Minibinder mutations against a bacterial nucleotidyl transferase domain

The site on this bacterial polymerase nucleotidyl transferase domain-containing protein poses a mixed chemical problem. A strand edge offers backbone hydrogen bonds, a polar loop presents hydroxyl groups and a carboxylate, and a helix displays aromatic rings and a methionine. A binder that covers these surfaces has to compensate for the water it strips from the polar groups while fitting the nonpolar ones.

Target sequence: MNIKTVKEYEYYRKNWRDYSNRLKSEVLKVLPDAEVYVFGSVVRGNTHPTSDIDVLIVSREFKNIKKRIETHAQLRLLFLDIPFEFHLITPEKLPFYKKMAKGAIVRV

Starting minibinder, 94 residues: GPYYTVTNKKDVLKAVKKLRKEVKNSPLYSGYVNLDFILKNGIIVRLTVPFEEAEKLARKIAEEPGGKVSAPGEKNSVPIKDIKKVVIKPVPPQ

Predicted complex (target, then binder):
């Protein structure tokens, strides 16, 4: 059970670029070769009141399932209050996500 | 990602079932769903549950307007009368 106000969601949504930059900085500390993208409704500009910030983190290390689960948990704790939706993938999955996003994807 | 926003409590089950069908064979999403209860006082309560549990809660929301909803094992609950709208969205795999 997770509780936030409508105003908190609105604030995070409006400032998604700043929050995604902070996410990238933390990711690169543990995964120097990672790429970070934001995609979906915040990029398109068609958000709803509880829209999350869809983030895509790309690293070869995520082929290791244990590493993927540990990284997800670490990022969730670091950004507990920020409504990120994390997608941790290996590089060969990136073209699929770019196709699915239909241009609504930016590299951080 | 896909989502549904529902204001009529009797329509929540249909929306959950429709989303479940849409994501059933997608590797981008798990069998879990977020139910975002937007309350009349501007508080948002998110329950993350399997689709099967979401359907049970949706039935309760439609059938028991004086009742409460919670995730399994959760002591805190949301009074159904306080719900203004529900946003329903799938959860990616870990």

Structures and binding changes alike come from computed predictions for each variant, not from measurement.

In the starting model, the binder's third strand pairs with the target's N-terminal strand. Its second and fourth strands meet the target loop from H48 to D52, and binder L28 rests on the helix carrying target F96. Each round mutates the incumbent, the best design so far, and every mutation is in the binder.

Round 1 combines I44D and V45L. Binder I44 makes a backbone hydrogen bond with target K4 and lies against target V6, Y9 and T50, while V45 touches target M1 and I3. Summed up briefly, the prediction is far worse, and the incumbent stays. The variant cannot be placed reliably on the target. Burying a carboxylate among largely nonpolar neighbours is a likely cost, though V45L may contribute.

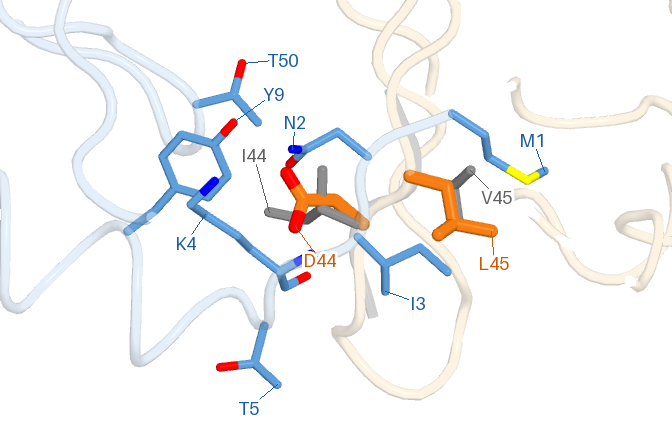
I44D and V45L, laid onto the earlier design's pose, with old side chains gray, new ones orange, and target M1 to T5, Y9 and T50 blue. Each close-up shows one of several predicted models, with close polar atoms joined by dashes; the text counts only contacts that most of the models share.

Round 2 pairs D36F with E74S. Binder D36 hydrogen bonds to target T50, and E74 leans on target M1 from a loop. One would expect this variant to bind far more weakly than the incumbent, so it is dropped. No dependable complex emerges. Phenylalanine is bulky and cannot replace the aspartate's hydrogen bond, but its effect is not separated from that of E74S.

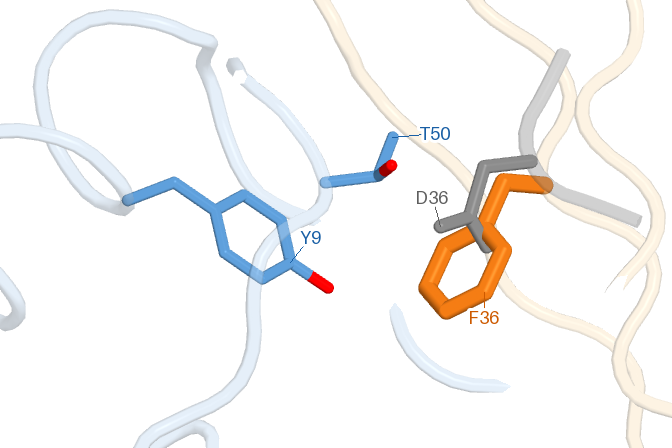
D36F beside target Y9 and T50.

Round 3 tries L47G, at a third-strand leucine that contacts target M1. In the computational screen, L47G is predicted to weaken binding and is not kept. The binder's placement becomes uncertain. Glycine removes the nonpolar side chain and makes the backbone more flexible, either of which could unsettle the pairing strand.

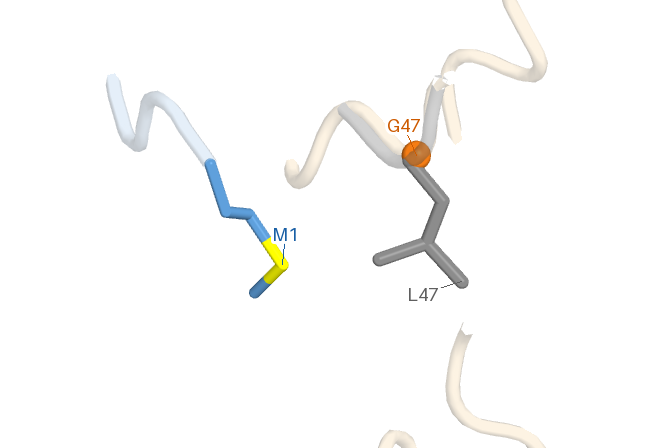
L47G beside target M1.

Round 4 joins D36F to G73H. Binder D36 is the hydrogen bond partner of target T50, whereas loop residue G73 has no consistent target contact. It seems from the prediction that this variant binds far less strongly, and the incumbent stands. Its position on the target is unresolved. D36F is common to this loss and that of round 2, which makes it the likelier cause without isolating it.

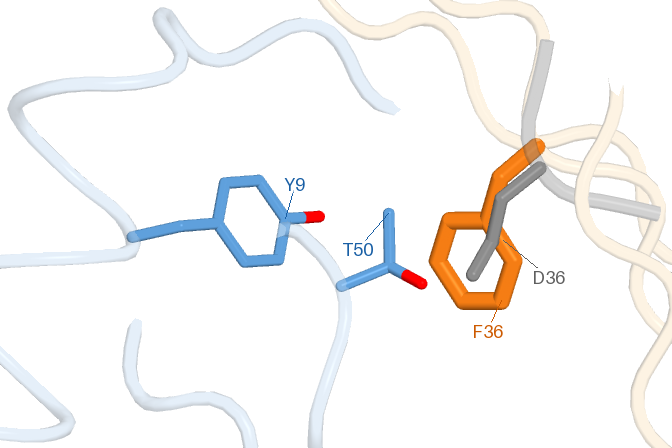
D36F with target Y9 and T50.

Round 5 introduces L28W and V45I. Binder L28 reaches from a loop to target F96, Y97 and M100, and V45 meets target M1 and I3. If I had to sum up the predicted effect in a word, it would be neutral, so neither is carried forward. W28 now contacts target F39, H87 and M100, and I45 keeps the valine's partners. Binder P27 picks up target F96, and binder Q94 meets target H72. The large ring appears to trade one set of contacts for another.

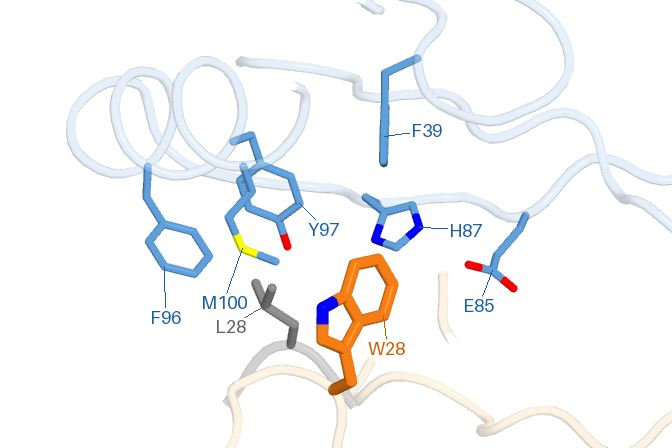
L28W among target F39, E85, H87, F96, Y97 and M100.

Round 6 tests P92I, in the binder's C-terminal loop, where the proline sits against target E85 and H87. One would expect weaker binding than the incumbent's, and the proline stays. The model settles on no clear arrangement. Isoleucine is also nonpolar, so the proline's ring shape or its restraint on the backbone may be what counts.

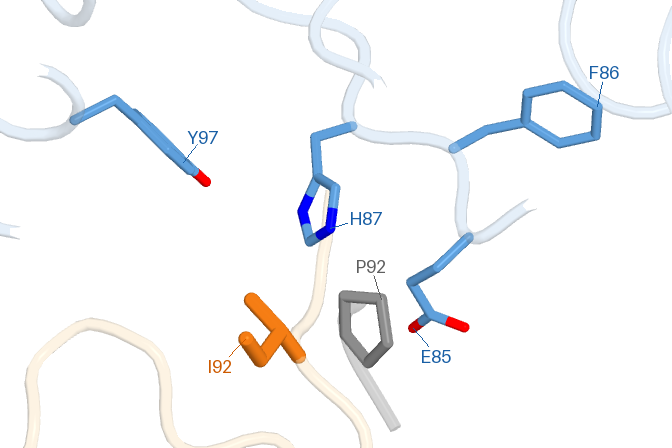
P92I near target E85, F86, H87 and Y97.

Round 7 makes D36E, changing the second-strand aspartate that bonds to target T50. The screen predicts weaker binding, and the mutation is set aside. There is no trustworthy structure to inspect. Glutamate keeps the charge but adds a methylene, which suggests that the carboxylate's reach matters here.

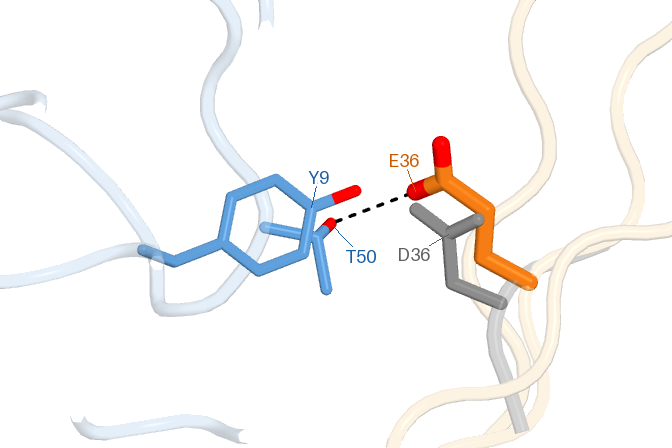
D36E next to target Y9 and T50.

Round 8 tries L28Q, at the leucine covering target F96, Y97 and M100. The modelled variant seems to bind about as strongly as the incumbent, which remains. Q28 touches only target F96. Binder K89 exchanges its hydrogen bond to the target T50 backbone for a salt bridge with target E85, and binder Q94 reaches target H72. Either the leucine's broader coverage adds little or these shifts offset its loss.

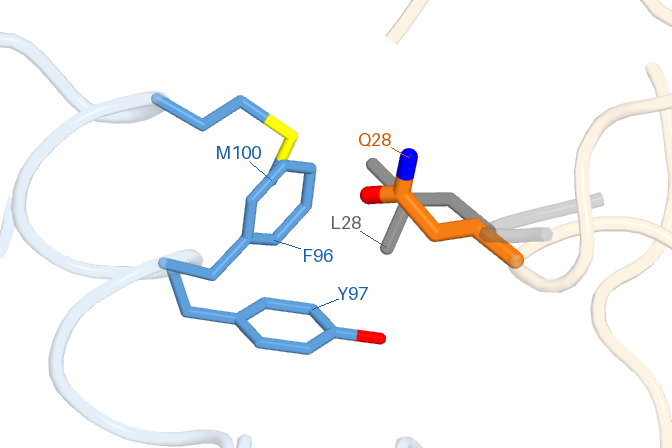
L28Q facing target F96, Y97 and M100.

Round 9 combines R46K and V87S. Binder R46 pairs its backbone with target N2 and forms a salt bridge with target D52, while V87 grazes target H48 and T50. In short, the predicted result is far worse, and both are discarded. No binding mode is well defined. Lysine keeps the charge but may miss arginine's forked hydrogen bonding geometry, and serine could destabilize the binder's fourth strand.

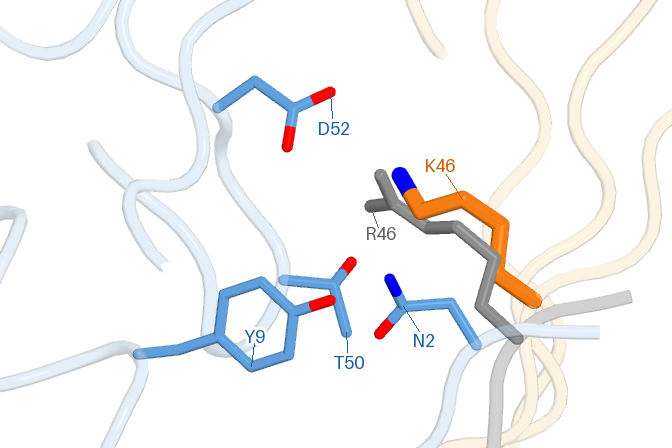
R46K with target N2, Y9, T50 and D52.

Round 10 tests P90Y, at a fourth-strand proline that only brushes target E85. One would expect this variant to bind more weakly, so the incumbent holds. Y90 finds no lasting partner on the target. Binder R46 gains a hydrogen bond to the target T50 backbone, while binder K89 loses its own and bridges to target E85. A similar K89 shift accompanies the neutral round 8, so the contacts do not readily explain this loss.

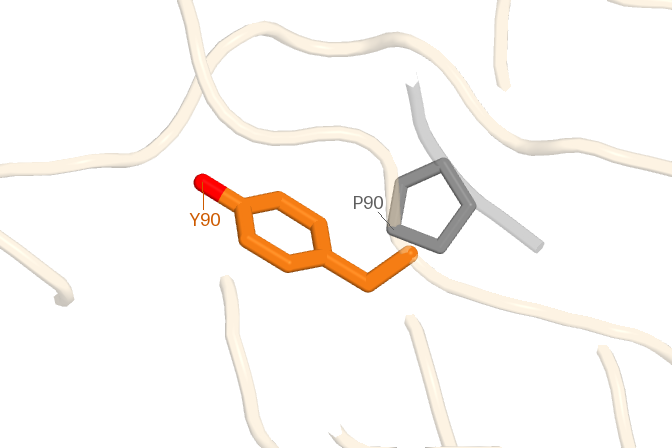
P90Y, with no target residue close enough to be drawn.

Round 11 pairs L28T with I38H. Binder L28 lies on target F96, Y97 and M100, and second-strand I38 on target P49 and T50. In the screen, the pair is predicted to weaken binding greatly and is rejected. The complex is too uncertain to read. Since position 28 tolerates polar glutamine, suspicion falls on histidine fitting poorly against the target loop, though neither mutation is tested alone.

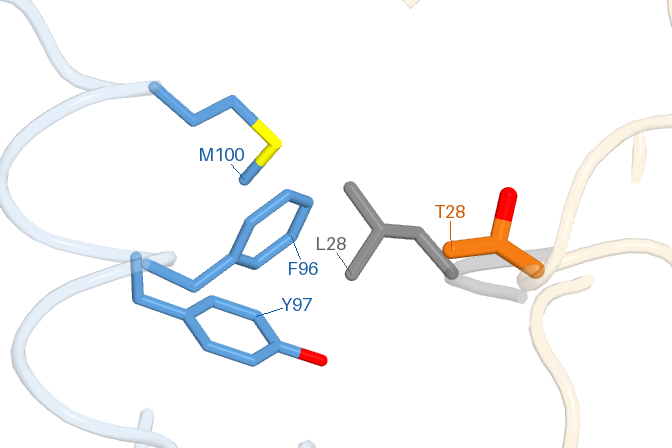
L28T near target F96, Y97 and M100.

Round 12 makes S77K, at a loop serine in marginal contact with target M1. Predicted binding seems about as strong as the incumbent's, and the serine is retained. K77 makes no persistent target contact, so its charge probably stays in solvent.

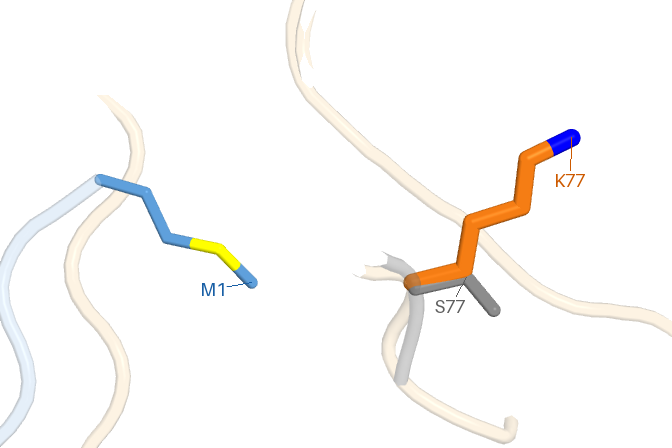
S77K near target M1.

Round 13 tries L28V, again replacing the leucine on target F96, Y97 and M100. In a word, the prediction is better, and this variant becomes the incumbent. V28 contacts target F96 and Y97, and binder P27 settles onto target F96. A compact nonpolar side chain may seat the loop more comfortably. The P27 contact also appears in the neutral round 5, so it is unlikely to be the whole explanation.

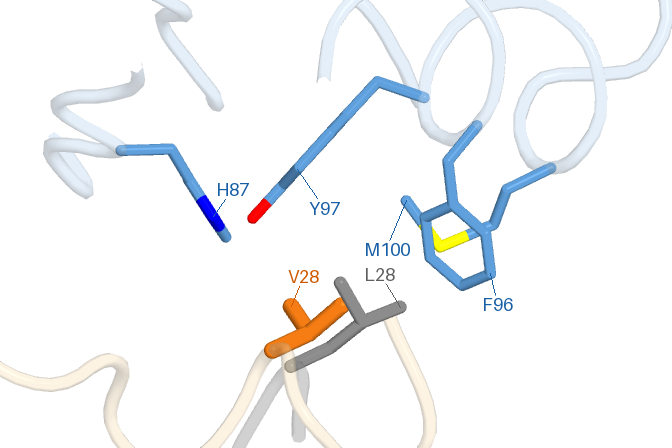
L28V with target H87, F96, Y97 and M100.

Round 14 adds R46N and P92V to the L28V design. Binder R46 engages the target N2 backbone and the target D52 carboxylate, and P92 rests on target E85 and H87. One would expect far weaker binding, and neither mutation is kept. The model cannot locate the binder with confidence. Asparagine cannot form the salt bridge and valine lacks proline's ring, so both could contribute.

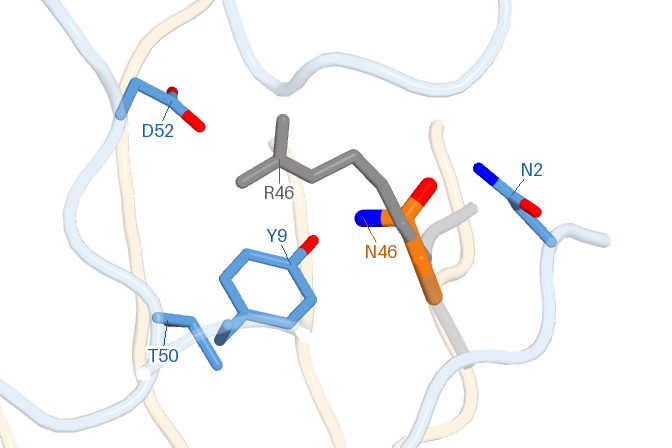
R46N among target N2, Y9, T50 and D52.

Round 15 combines G42N and K85E. Binder G42 makes a backbone hydrogen bond with target V6, while binder K85, on the fourth strand, has no regular target contact. The screen predicts stronger binding, and both join L28V in the incumbent. N42 preserves the backbone bond and also nestles against target V6, while the binder's new E85 still lacks a steady partner there. Added packing and a less flexible strand are plausible reasons, but an indirect effect of the charge reversal cannot be excluded.

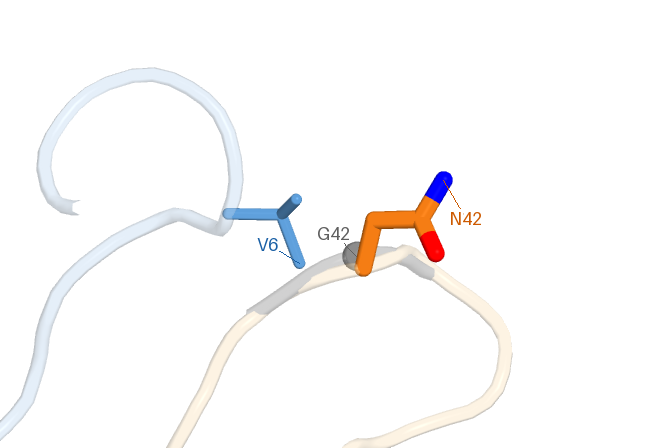
G42N beside target V6.

Round 16 tests I44V. Binder I44 pairs with the target K4 backbone and contacts target V6, Y9 and T50. It seems that the modelled variant binds more strongly, and it takes over as incumbent. V44 retains all those interactions, so the contacts alone do not explain the gain. Valine is still nonpolar and suited to a strand, unlike the aspartate of round 1, and its smaller size may ease crowding.

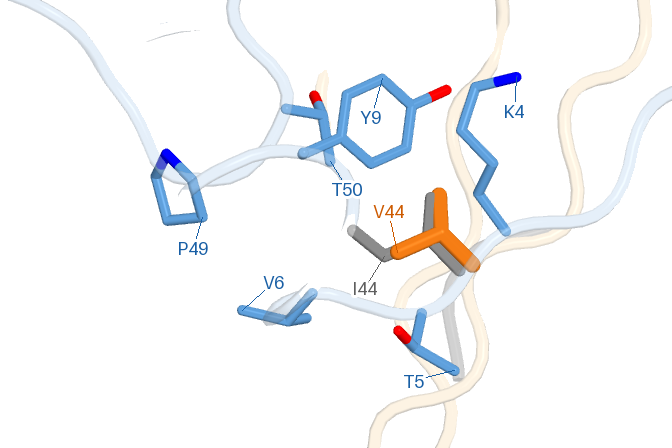
I44V among target K4, T5, V6, Y9, P49 and T50.

Round 17 pairs R46H with P92N. Binder R46 bonds to the target N2 backbone and bridges to target D52, and P92 lies against target E85 and H87. Put briefly, the prediction is far worse, leaving the incumbent unchanged. H46 keeps the backbone bond and touches target N2 but loses the salt bridge, and N92 only skims target E85. Binder V28 also loses target Y97, binder K89 loses target H48, and binder Q94 loses a backbone hydrogen bond to target R68. Together the mutations appear to loosen the interface well beyond their own positions.

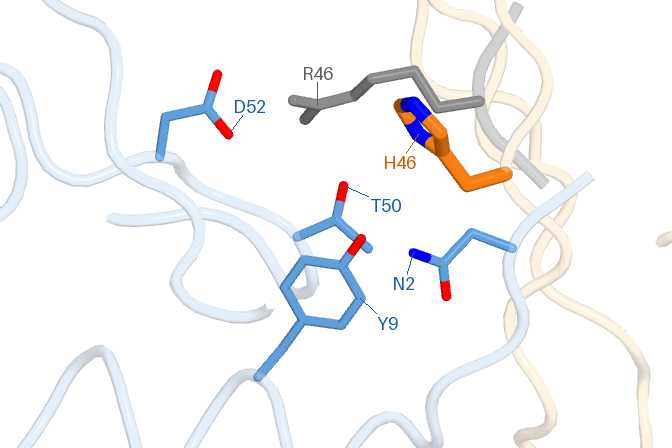
R46H with target N2, Y9, T50 and D52.

The best design overall is that of round 16, carrying L28V, G42N, I44V and K85E. It is predicted to bind far better than the start, with a confidently modelled interface in which binder V28 reaches target M100 as well as F96 and Y97.

Final sequence: GPYYTVTNKKDVLKAVKKLRKEVKNSPVYSGYVNLDFILKNNIVVRLTVPFEEAEKLARKIAEEPGGKVSAPGEKNSVPIKDIKEVVIKPVPPQ

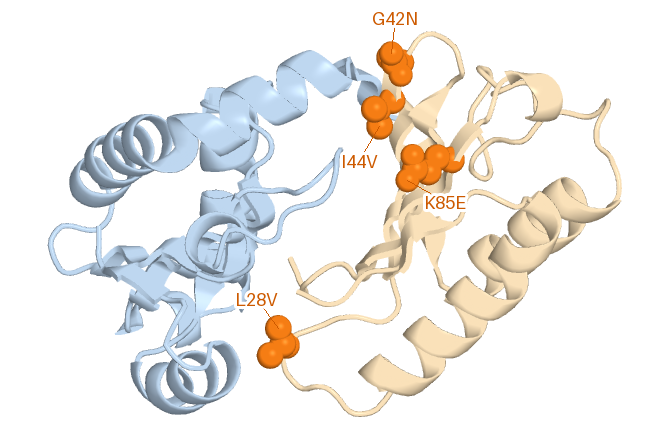
The whole final complex, with the target pale blue, the binder pale orange and side chains that differ from the start as orange spheres.

For this target, the predictions favor a binder strand whose positions 42, 44 and 46 pair with the backbone of target V6, K4 and N2. Binder position 44 does best with a compact nonpolar valine, and position 47 prefers leucine to glycine against target M1. Asparagine at binder position 42 is favored, with the caveat that it is tested only alongside K85E.

Around the target's polar loop, the favored designs keep the short carboxylate of binder D36 and the nonpolar I38 at target T50, with binder R46 and K89 bridging to target D52. They also keep binder P92 against target E85 and H87. Binder position 28 tolerates some variety, but valine suits the target's aromatic helix best of the residues tried.

Single mutations argue against lengthening binder D36, or placing glycine at 47, tyrosine at 90 or isoleucine at 92. Paired mutations suggest, less firmly, avoiding a charge at binder position 44, a ring at 36 or 38, and any replacement of the arginine at 46.